Minibinder design against a Butyricimonas carboxypeptidase-like regulatory domain-containing protein

The target is a carboxypeptidase-like regulatory domain-containing protein from Butyricimonas.

Target sequence, possibly a single domain: MKFFIYLSIMTCLLTGAEAVKEPGYVEGKVENGNGSGVSDVNIYLDESGAKLGTSSWRGYFTLEFMLDKGELRYYQVTFRKDGYKELKTTVNAEAGTTKIYENPFLMPELED

Starting binder: NQFYPGYITVAKQNGPPAGSPPTLASLRKDLNYLRELEKRLAELAPKAGESPADAREYAEVLRDYGVASRYYRVRLAAMQ

The two are predicted to dock like this:
């Protein structure tokens, strides 16, 4: 009984210590060279290789970055899909905001 | 909020241009997609409570609708 209560208190304290971070979102659309949305594009964070998200049917995507309050940070990201030219670019994320990239990210189809 | 979920800002890519500014044709395509998603949500809504897979599908379409809607509003504003 007492051991279980002690463990529960420690768990709550550790969980609470991580409440400093808040999300910043980056949103946009991926298009090929013909202006059509590109689905199932995987988007990776270059520094870790982690998969941040995947584009939808018409190429829309959202990426979540966990940041310190008031933090604005640039991230190197890679958009990848077989049969398409890989796109390496930088996105800007800001805690507590959703940044919408007004112009599409361009991924032309590879020629064979 | 139903109109603006948190702070919305507009960003532009620095460096080589990635894509083009909006045209009437591109906005019509974006709007047609929103209409498709609205129909899909209406079809999925009664099923969303029937299984975890149905709930996940509904949530995924709803997320896409939110992203596409915000994108459309930003692009429409850029035309005006």
């Amino acid at each position: 009984m007492k051991f279980f209560i002690y463990l529960s208190i420690m768990t709550c304290l550790l969980t609470g210590a991580e409440a400093v971070k808040e999300p910043g979102y980056v949103e946009g659309k991926v298009e090929n060279g013909n202006g059509s949305g590109v689905s199932d594009v995987n988007i990776y964070l270059d520094e870790s290789g982690a998969k941040l998200g995947t584009s939808s049917w018409r190429g829309y995507f959202t990426l979540e970055f966990m940041l310190d309050k008031g933090e604005l940070r640039y991230y190197q990201v890679t958009f990848r899909k077989d049969g398409y030219k890989e796109l390496k670019t930088t996105v800007n994320a800001e805690a507590g905001t959703t940044k919408i990239y007004e112009n599409p990210f361009l991924m032309p189809e590879l020629e064979d | 909020n139903q109109f603006y979920p948190g702070y919305i800002t507009v960003a532009k890519q620095n460096g080589p241009p990635a894509g083009s500014p909006p045209t009437l044709a591109s906005l019509r395509k974006d709007l047609n997609y929103l209409r498709e998603l609205e129909k899909r949500l209406a079809e999925l809504a009664p099923k969303a409570g029937e299984s975890p897979a149905d709930a996940r599908e509904y949530a995924e379409v709803l997320r896409d609708y939110g992203v596409a809607s915000r994108y459309y509003r930003v692009r429409l504003a850029a035309m005006q």

Structures and outcomes alike are computed rather than measured, so every statement about binding is a prediction from a modeled interface.

Round 1 applies G19Y+S20Y+Y71L to the starting design, the first baseline, and is predicted to weaken binding. Binder Leu71 still lies against target Lys29 and Tyr60, but lacks the hydroxyl with which tyrosine reached the backbone of target Glu102. Binder position 19 also loses its backbone hydrogen bond to target Pro104. Either loss could matter, and the baseline stays.

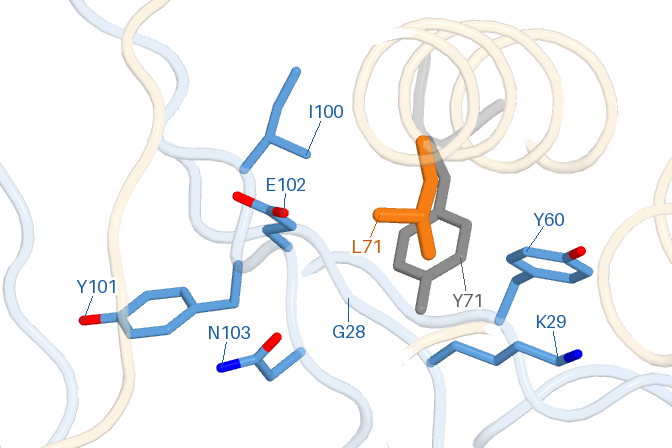
Y71L near target Lys29, Tyr60, Ile100 and Glu102, with the old side chain gray, the new one orange and target residues blue. In every panel, a dashed line is a polar contact in that particular model; the text follows the consensus of the predictions, so the two can differ.

In round 2, S20Y+D30W+Y71A is predicted to be severely damaging. The variant cannot be placed reliably on the target, so its contacts are unknown. Plausible causes are removal of the binder's Tyr71 ring and of the Asp30 carboxylate, both of which engaged target Lys29 and Tyr60. Nothing is kept.

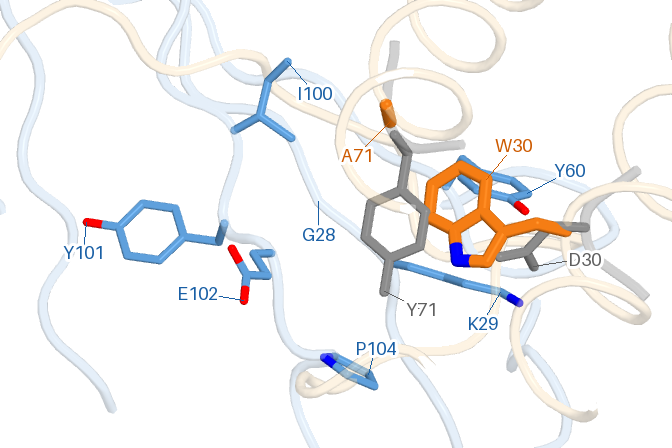
Y71A and D30W laid onto the earlier design's pose, near target Lys29, Tyr60 and Glu102.

Round 3, T9V+D30E+R70Y, is computed to be strongly unfavorable and is dropped. Binder Val9 adds packing against target Lys99, and binder Glu30 reaches both target Lys29 and Arg58. However, binder Tyr70 cannot replace arginine's salt bridge to target Glu27, and binder Glu36 loses its bridge to target Arg58. These broken charge pairs may outweigh the gains.

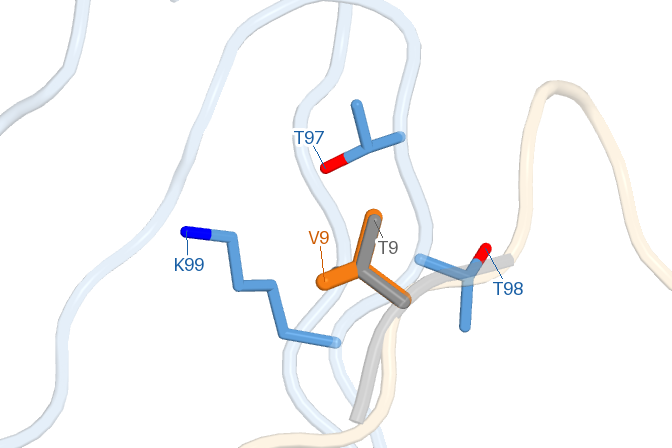
T9V beside target Thr97, Thr98 and Lys99.

With Q13S+G19A+P21S in round 4, the binder is predicted to bind more weakly. Its Gln13 had rested against target Tyr101 and Phe105 and hydrogen bonded to the Asn103 backbone, and serine is probably too short to do the same. None of the mutated loop residues holds a lasting contact with the target. The starting design remains the baseline.

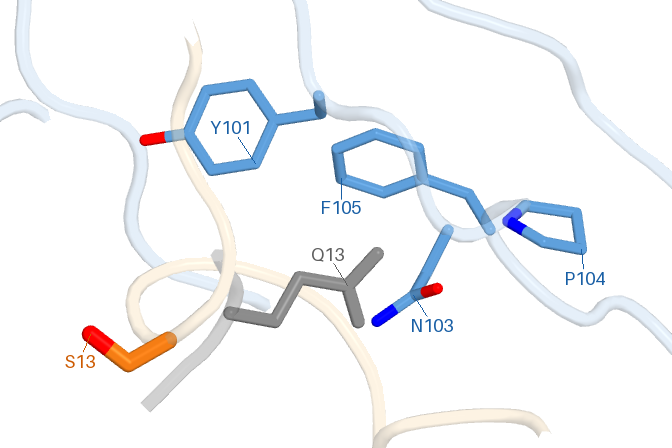
Q13S near target Tyr101, Asn103, Pro104 and Phe105.

Round 5 introduces T9D+Q13N+Y33D, which is predicted to be advantageous. Where binder Tyr33 offered only packing, Asp33 forms salt bridges with target Lys29 and Arg58 and a hydrogen bond with Tyr60, taking over the partners of binder Asp30. Binder Asp9 pairs with target Lys99 despite the nearby target Glu94, and binder Asn13 bonds to the backbone of target Asn103 and Pro104. Matching acids to basic target residues probably contributes. All three mutations enter the baseline.

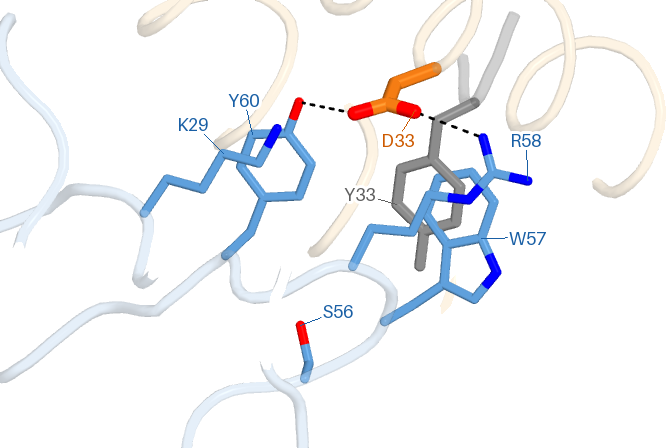
Y33D among target Lys29, Trp57, Arg58 and Tyr60.

In round 6, Y4N+Y7P+A11I is predicted to be tolerated, with little net change. Binder Ile11 adds packing against target Lys99 while preserving its backbone hydrogen bonds. Removing the binder's two tyrosines gives up contacts with target Tyr25, Gly96 and Thr97, so gains and losses may cancel. The mutations are not kept.

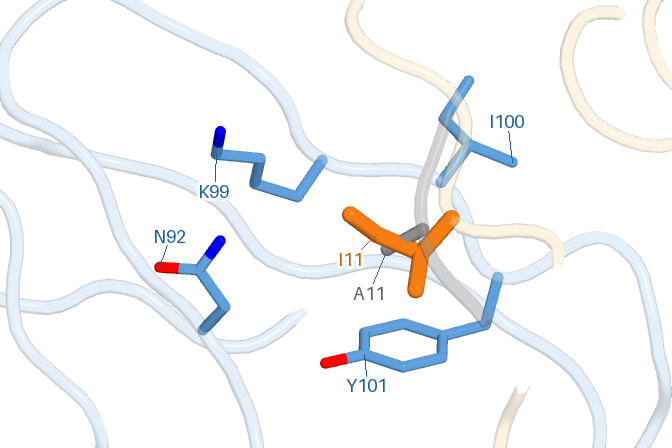
A11I beside target Asn92, Lys99, Ile100 and Tyr101.

Round 7, D9N+K12E+N13Q, is expected neither to help nor to hurt. The binder loses the salt bridges from its Asp9 to target Lys99 and from its Lys12 to target Glu102, while its Gln13 hydrogen bonds to target Asn103. Neither bridge appears essential, and either amide seems to serve at position 13. The baseline is unchanged.

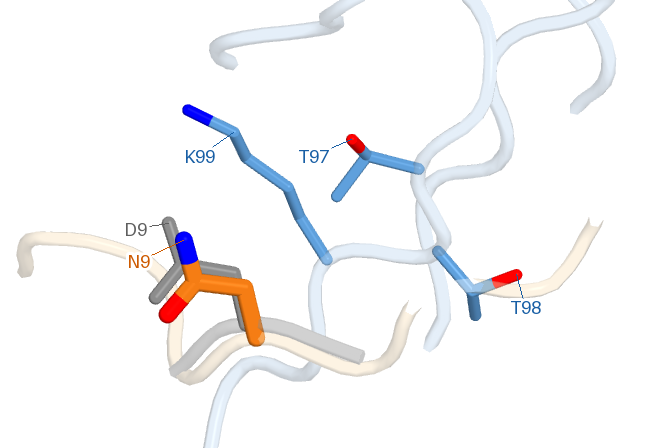
D9N alongside target Thr97, Thr98 and Lys99.

P17M+E36D+R70F, in round 8, is computed to be unfavorable. Binder Met17 gains contacts with target Leu87 and Leu106, and binder Asp36 pairs with target Arg58. Binder Phe70 keeps the packing against target Ile100 but forfeits the bridge to Glu27, as tyrosine did earlier. This again suggests that the charge at position 70 matters, and the set is discarded.

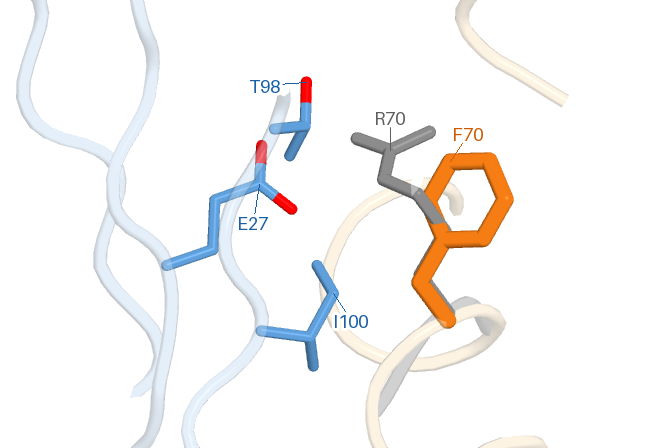
R70F near target Glu27, Thr98 and Ile100.

Round 9 brings P17Q+D30E+D64L and is predicted to strengthen binding. Binder Gln17 lies against target Leu87 and hydrogen bonds to the Leu106 backbone, whereas proline, which has no backbone NH to donate, only grazed that residue. Binder Leu64 exchanges a hydrogen bond to target Ser56 for packing against Trp57 and Tyr60, an aromatic surface suited to a nonpolar side chain. These gains seem to outweigh placing binder Glu30 near the like charge of target Glu31. The variant becomes the baseline.

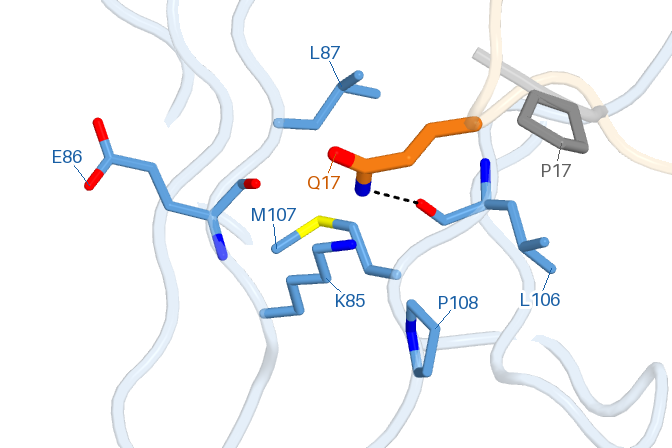
P17Q near target Leu87, Leu106, Met107 and Pro108.

In round 10, E30D+A68I+V74I is computed to be neutral and is not adopted. Binder Asp30 no longer sits close to target Glu31, binder Ile68 reaches target Trp57, and binder Ile74 touches the same residues as valine. Meanwhile binder Asp33 loses its bridge to target Lys29 and binder Leu64 leaves target Tyr60, perhaps offsetting any benefit.

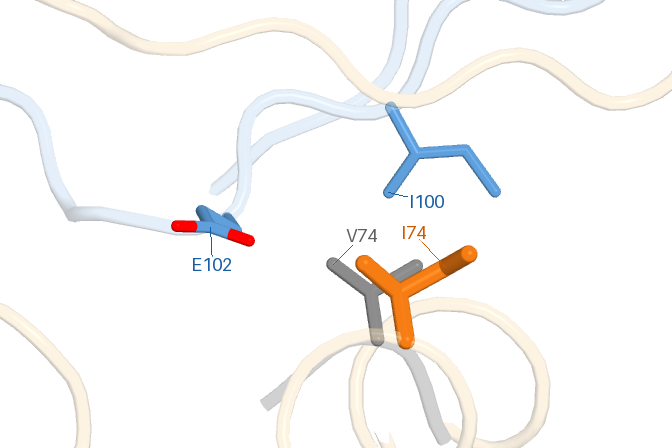
V74I against target Ile100 and Glu102.

Round 11, D33N+R70Q+Y71L, is expected to hurt badly. Neutral amides at binder positions 33 and 70 remove the salt bridges to target Lys29, Arg58 and Glu27, and binder Leu71 makes only glancing contact where tyrosine had packed. The binder also shifts on the target, suggesting that these residues together hold its helices in place. The baseline stands.

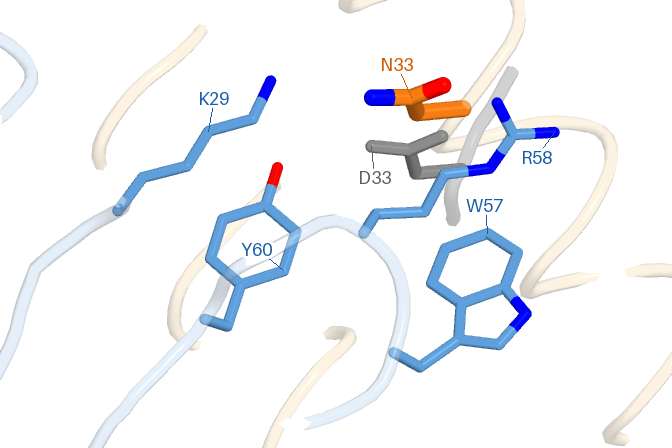
D33N among target Lys29, Trp57, Arg58 and Tyr60.

The round 12 variant, I8Y+E36K+R70Y, is predicted to bind much more weakly. Binder Lys36 puts a positive charge beside target Arg58, where glutamate had formed a salt bridge, and binder Tyr70 again gives up the pairing with target Glu27. Binder Tyr8 retains contact with target Thr98, so the charge changes are the likelier causes. None is carried forward.

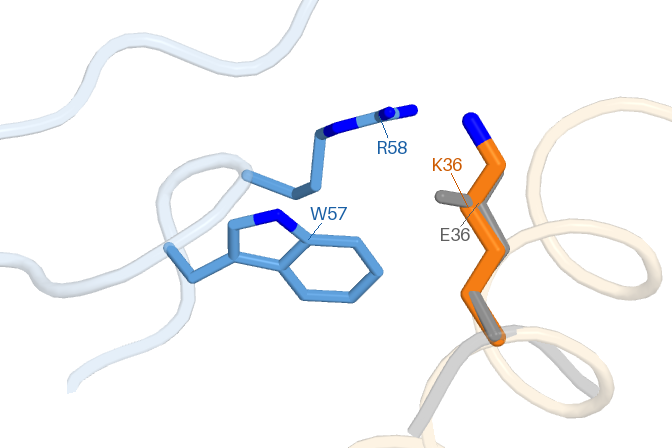
E36K beside target Trp57 and Arg58.

In round 13, Y7G+A11I+K12R is computed to be favorable. Binder Arg12 forms a salt bridge with target Glu102, which lysine only brushed in the baseline, and binder Ile11 adds packing against target Lys99. Binder Gly7 keeps the backbone bond to target Thr98. A11I also appeared in the neutral round 6, so the gain cannot be assigned to it alone. All three mutations join the baseline.

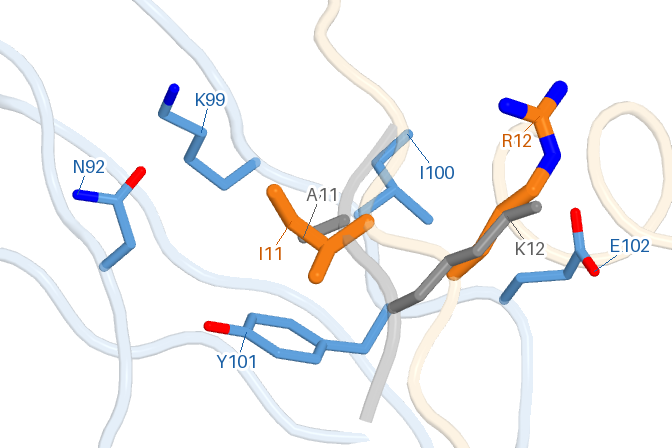
A11I and K12R along target Lys99, Ile100, Tyr101 and Glu102.

Round 14 tests G7Y+I8M+A68D, which is predicted to be highly damaging. Binder Tyr7 adds no contact, Met8 loses target Thr98, and binder Asn13 loses hydrogen bonds to target Glu102 and Asn103. Binder Asp68 still touches target Tyr60, but brings a charge with no partner to a packed site, which probably carries a desolvation cost. The baseline is retained.

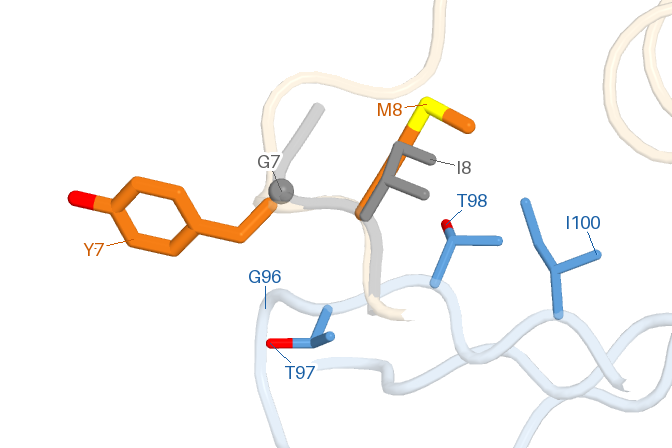
G7Y and I8M near target Gly96, Thr97, Thr98 and Ile100.

P5A+I11T+Q17H is predicted to weaken binding in round 15 and is set aside. Binder Thr11 loses isoleucine's packing against target Lys99. Binder His17 keeps the backbone bond to target Leu106, but not glutamine's hydrogen bonds to target Lys88 and Thr89. Binder Asn13 loses bonds too, so the cost may be spread along the strand and loop.

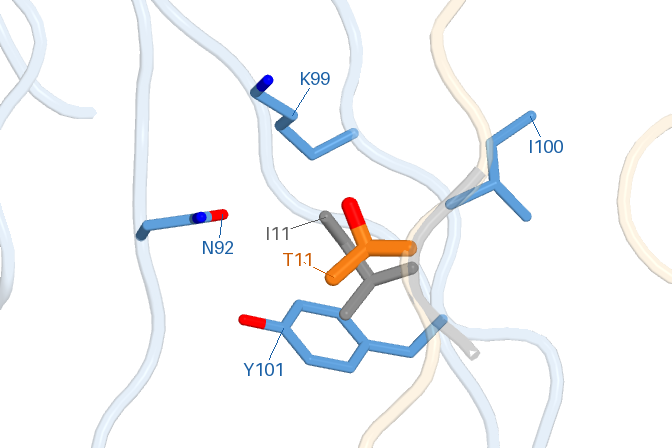
I11T beside target Asn92, Lys99, Ile100 and Tyr101.

Round 16, K29E+E36H+V74I, is predicted to leave binding about the same. The binder's own residue 29 loses a hydrogen bond to the backbone of target Gly35, and binder His36 stays against target Trp57 without bridging to Arg58. Both lost interactions appear dispensable, and binder Ile74 again behaves like valine. The baseline does not move.

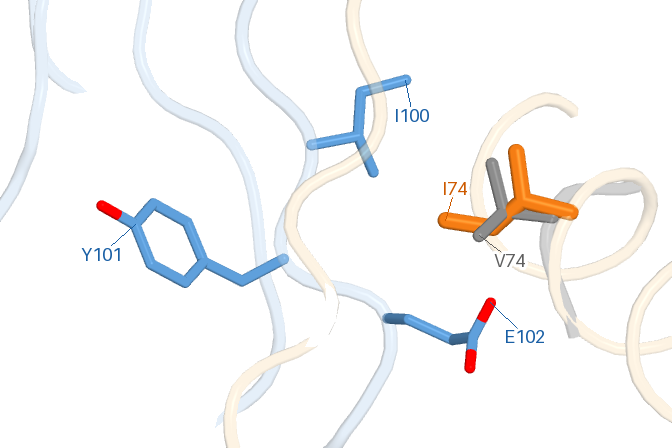
V74I near target Ile100, Tyr101 and Glu102.

In round 17, Y4P+D9V+V67L is predicted to be tolerated, without a gain, and is not kept. Binder Val9 trades a salt bridge for packing that now includes target Thr97, with its backbone bonds intact. Binder Pro4 touches target Gly96, and binder Leu67 extends to target Phe61. This makes Val9 an unlikely cause of the round 3 result.

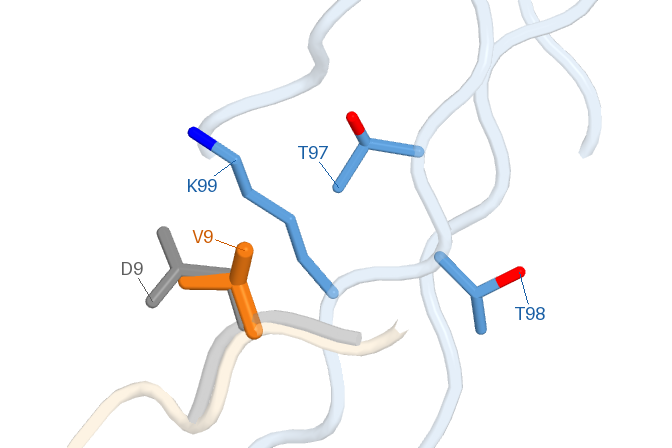
D9V alongside target Thr97, Thr98 and Lys99.

Round 18, Y4F+I8V+A78I, is computed to make little difference. Binder Val8 keeps target Ile100 while losing Thr98, binder Ile78 touches target Glu102 as alanine did, and binder position 4 has no persistent contact either way. These sites seem to accept conservative nonpolar changes. The baseline stays.

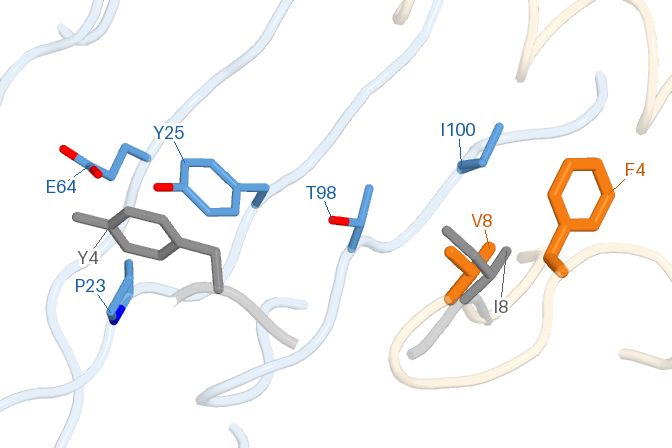
I8V and Y4F with target Pro23, Tyr25, Thr98 and Ile100.

In round 19, D9E+S20P+A59E is expected to have no appreciable effect. Binder Glu9 reproduces aspartate's contacts, including the bridge to target Lys99. Binder Pro20 only skims target Asn103 and Pro104, and binder Glu59 makes no lasting contact, consistent with a largely unchanged interface. The mutations are not adopted.

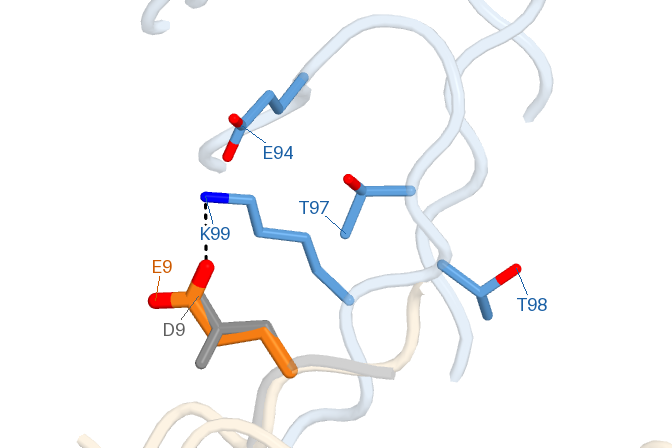
D9E near target Glu94, Thr97, Thr98 and Lys99.

The best design is the baseline from round 13, which carries Y7G+T9D+A11I+K12R+Q13N+P17Q+D30E+Y33D+D64L. Its interface is modeled with confidence, and it is predicted to bind much more tightly than the starting design.

Final binder: NQFYPGGIDVIRNNGPQAGSPPTLASLRKELNDLRELEKRLAELAPKAGESPADAREYAEVLRLYGVASRYYRVRLAAMQ

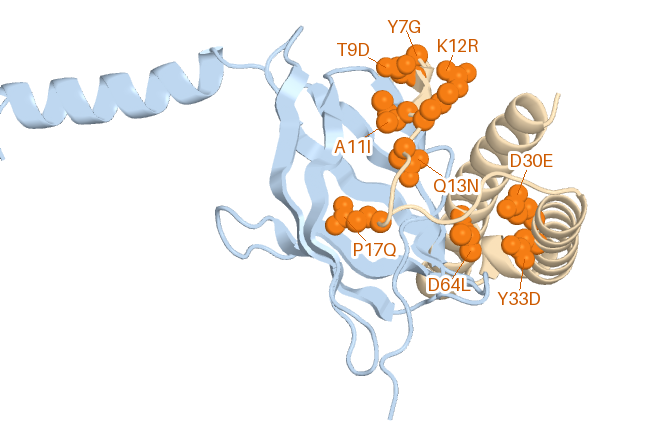
The whole final complex, with the target pale blue, the binder pale orange and side chains that differ from the start as orange spheres.

Because mutations always came in groups, the preferences at single positions are inferences. The predictions favor a binder whose residues 7 to 11 pair backbone to backbone with target Thr98, Ile100 and Glu102. Binder position 9 accepts aspartate, glutamate, asparagine or valine, while isoleucine at 11 and arginine at 12 belong to a favorable set. In the following loop, the predictions favor amides that reach the target backbone: asparagine or glutamine at 13, and glutamine at 17.

On the helices, the predictions favor complementary charges around an aromatic patch. Binder Asp33 faces target Lys29 and Arg58, and binder Arg70 pairs with target Glu27. Nonpolar residues at binder positions 64, 67 and 68, together with Tyr71, cover the surface formed by target Trp57 and Tyr60. Valine or isoleucine at binder position 74 suits target Ile100.

The predictions most consistently disfavor replacing binder Arg70 or Tyr71, since every variant that does so fares worse. With less evidence, they also argue against an acid at binder position 68, a positive charge at 36 beside target Arg58, and a side chain as short as serine at 13.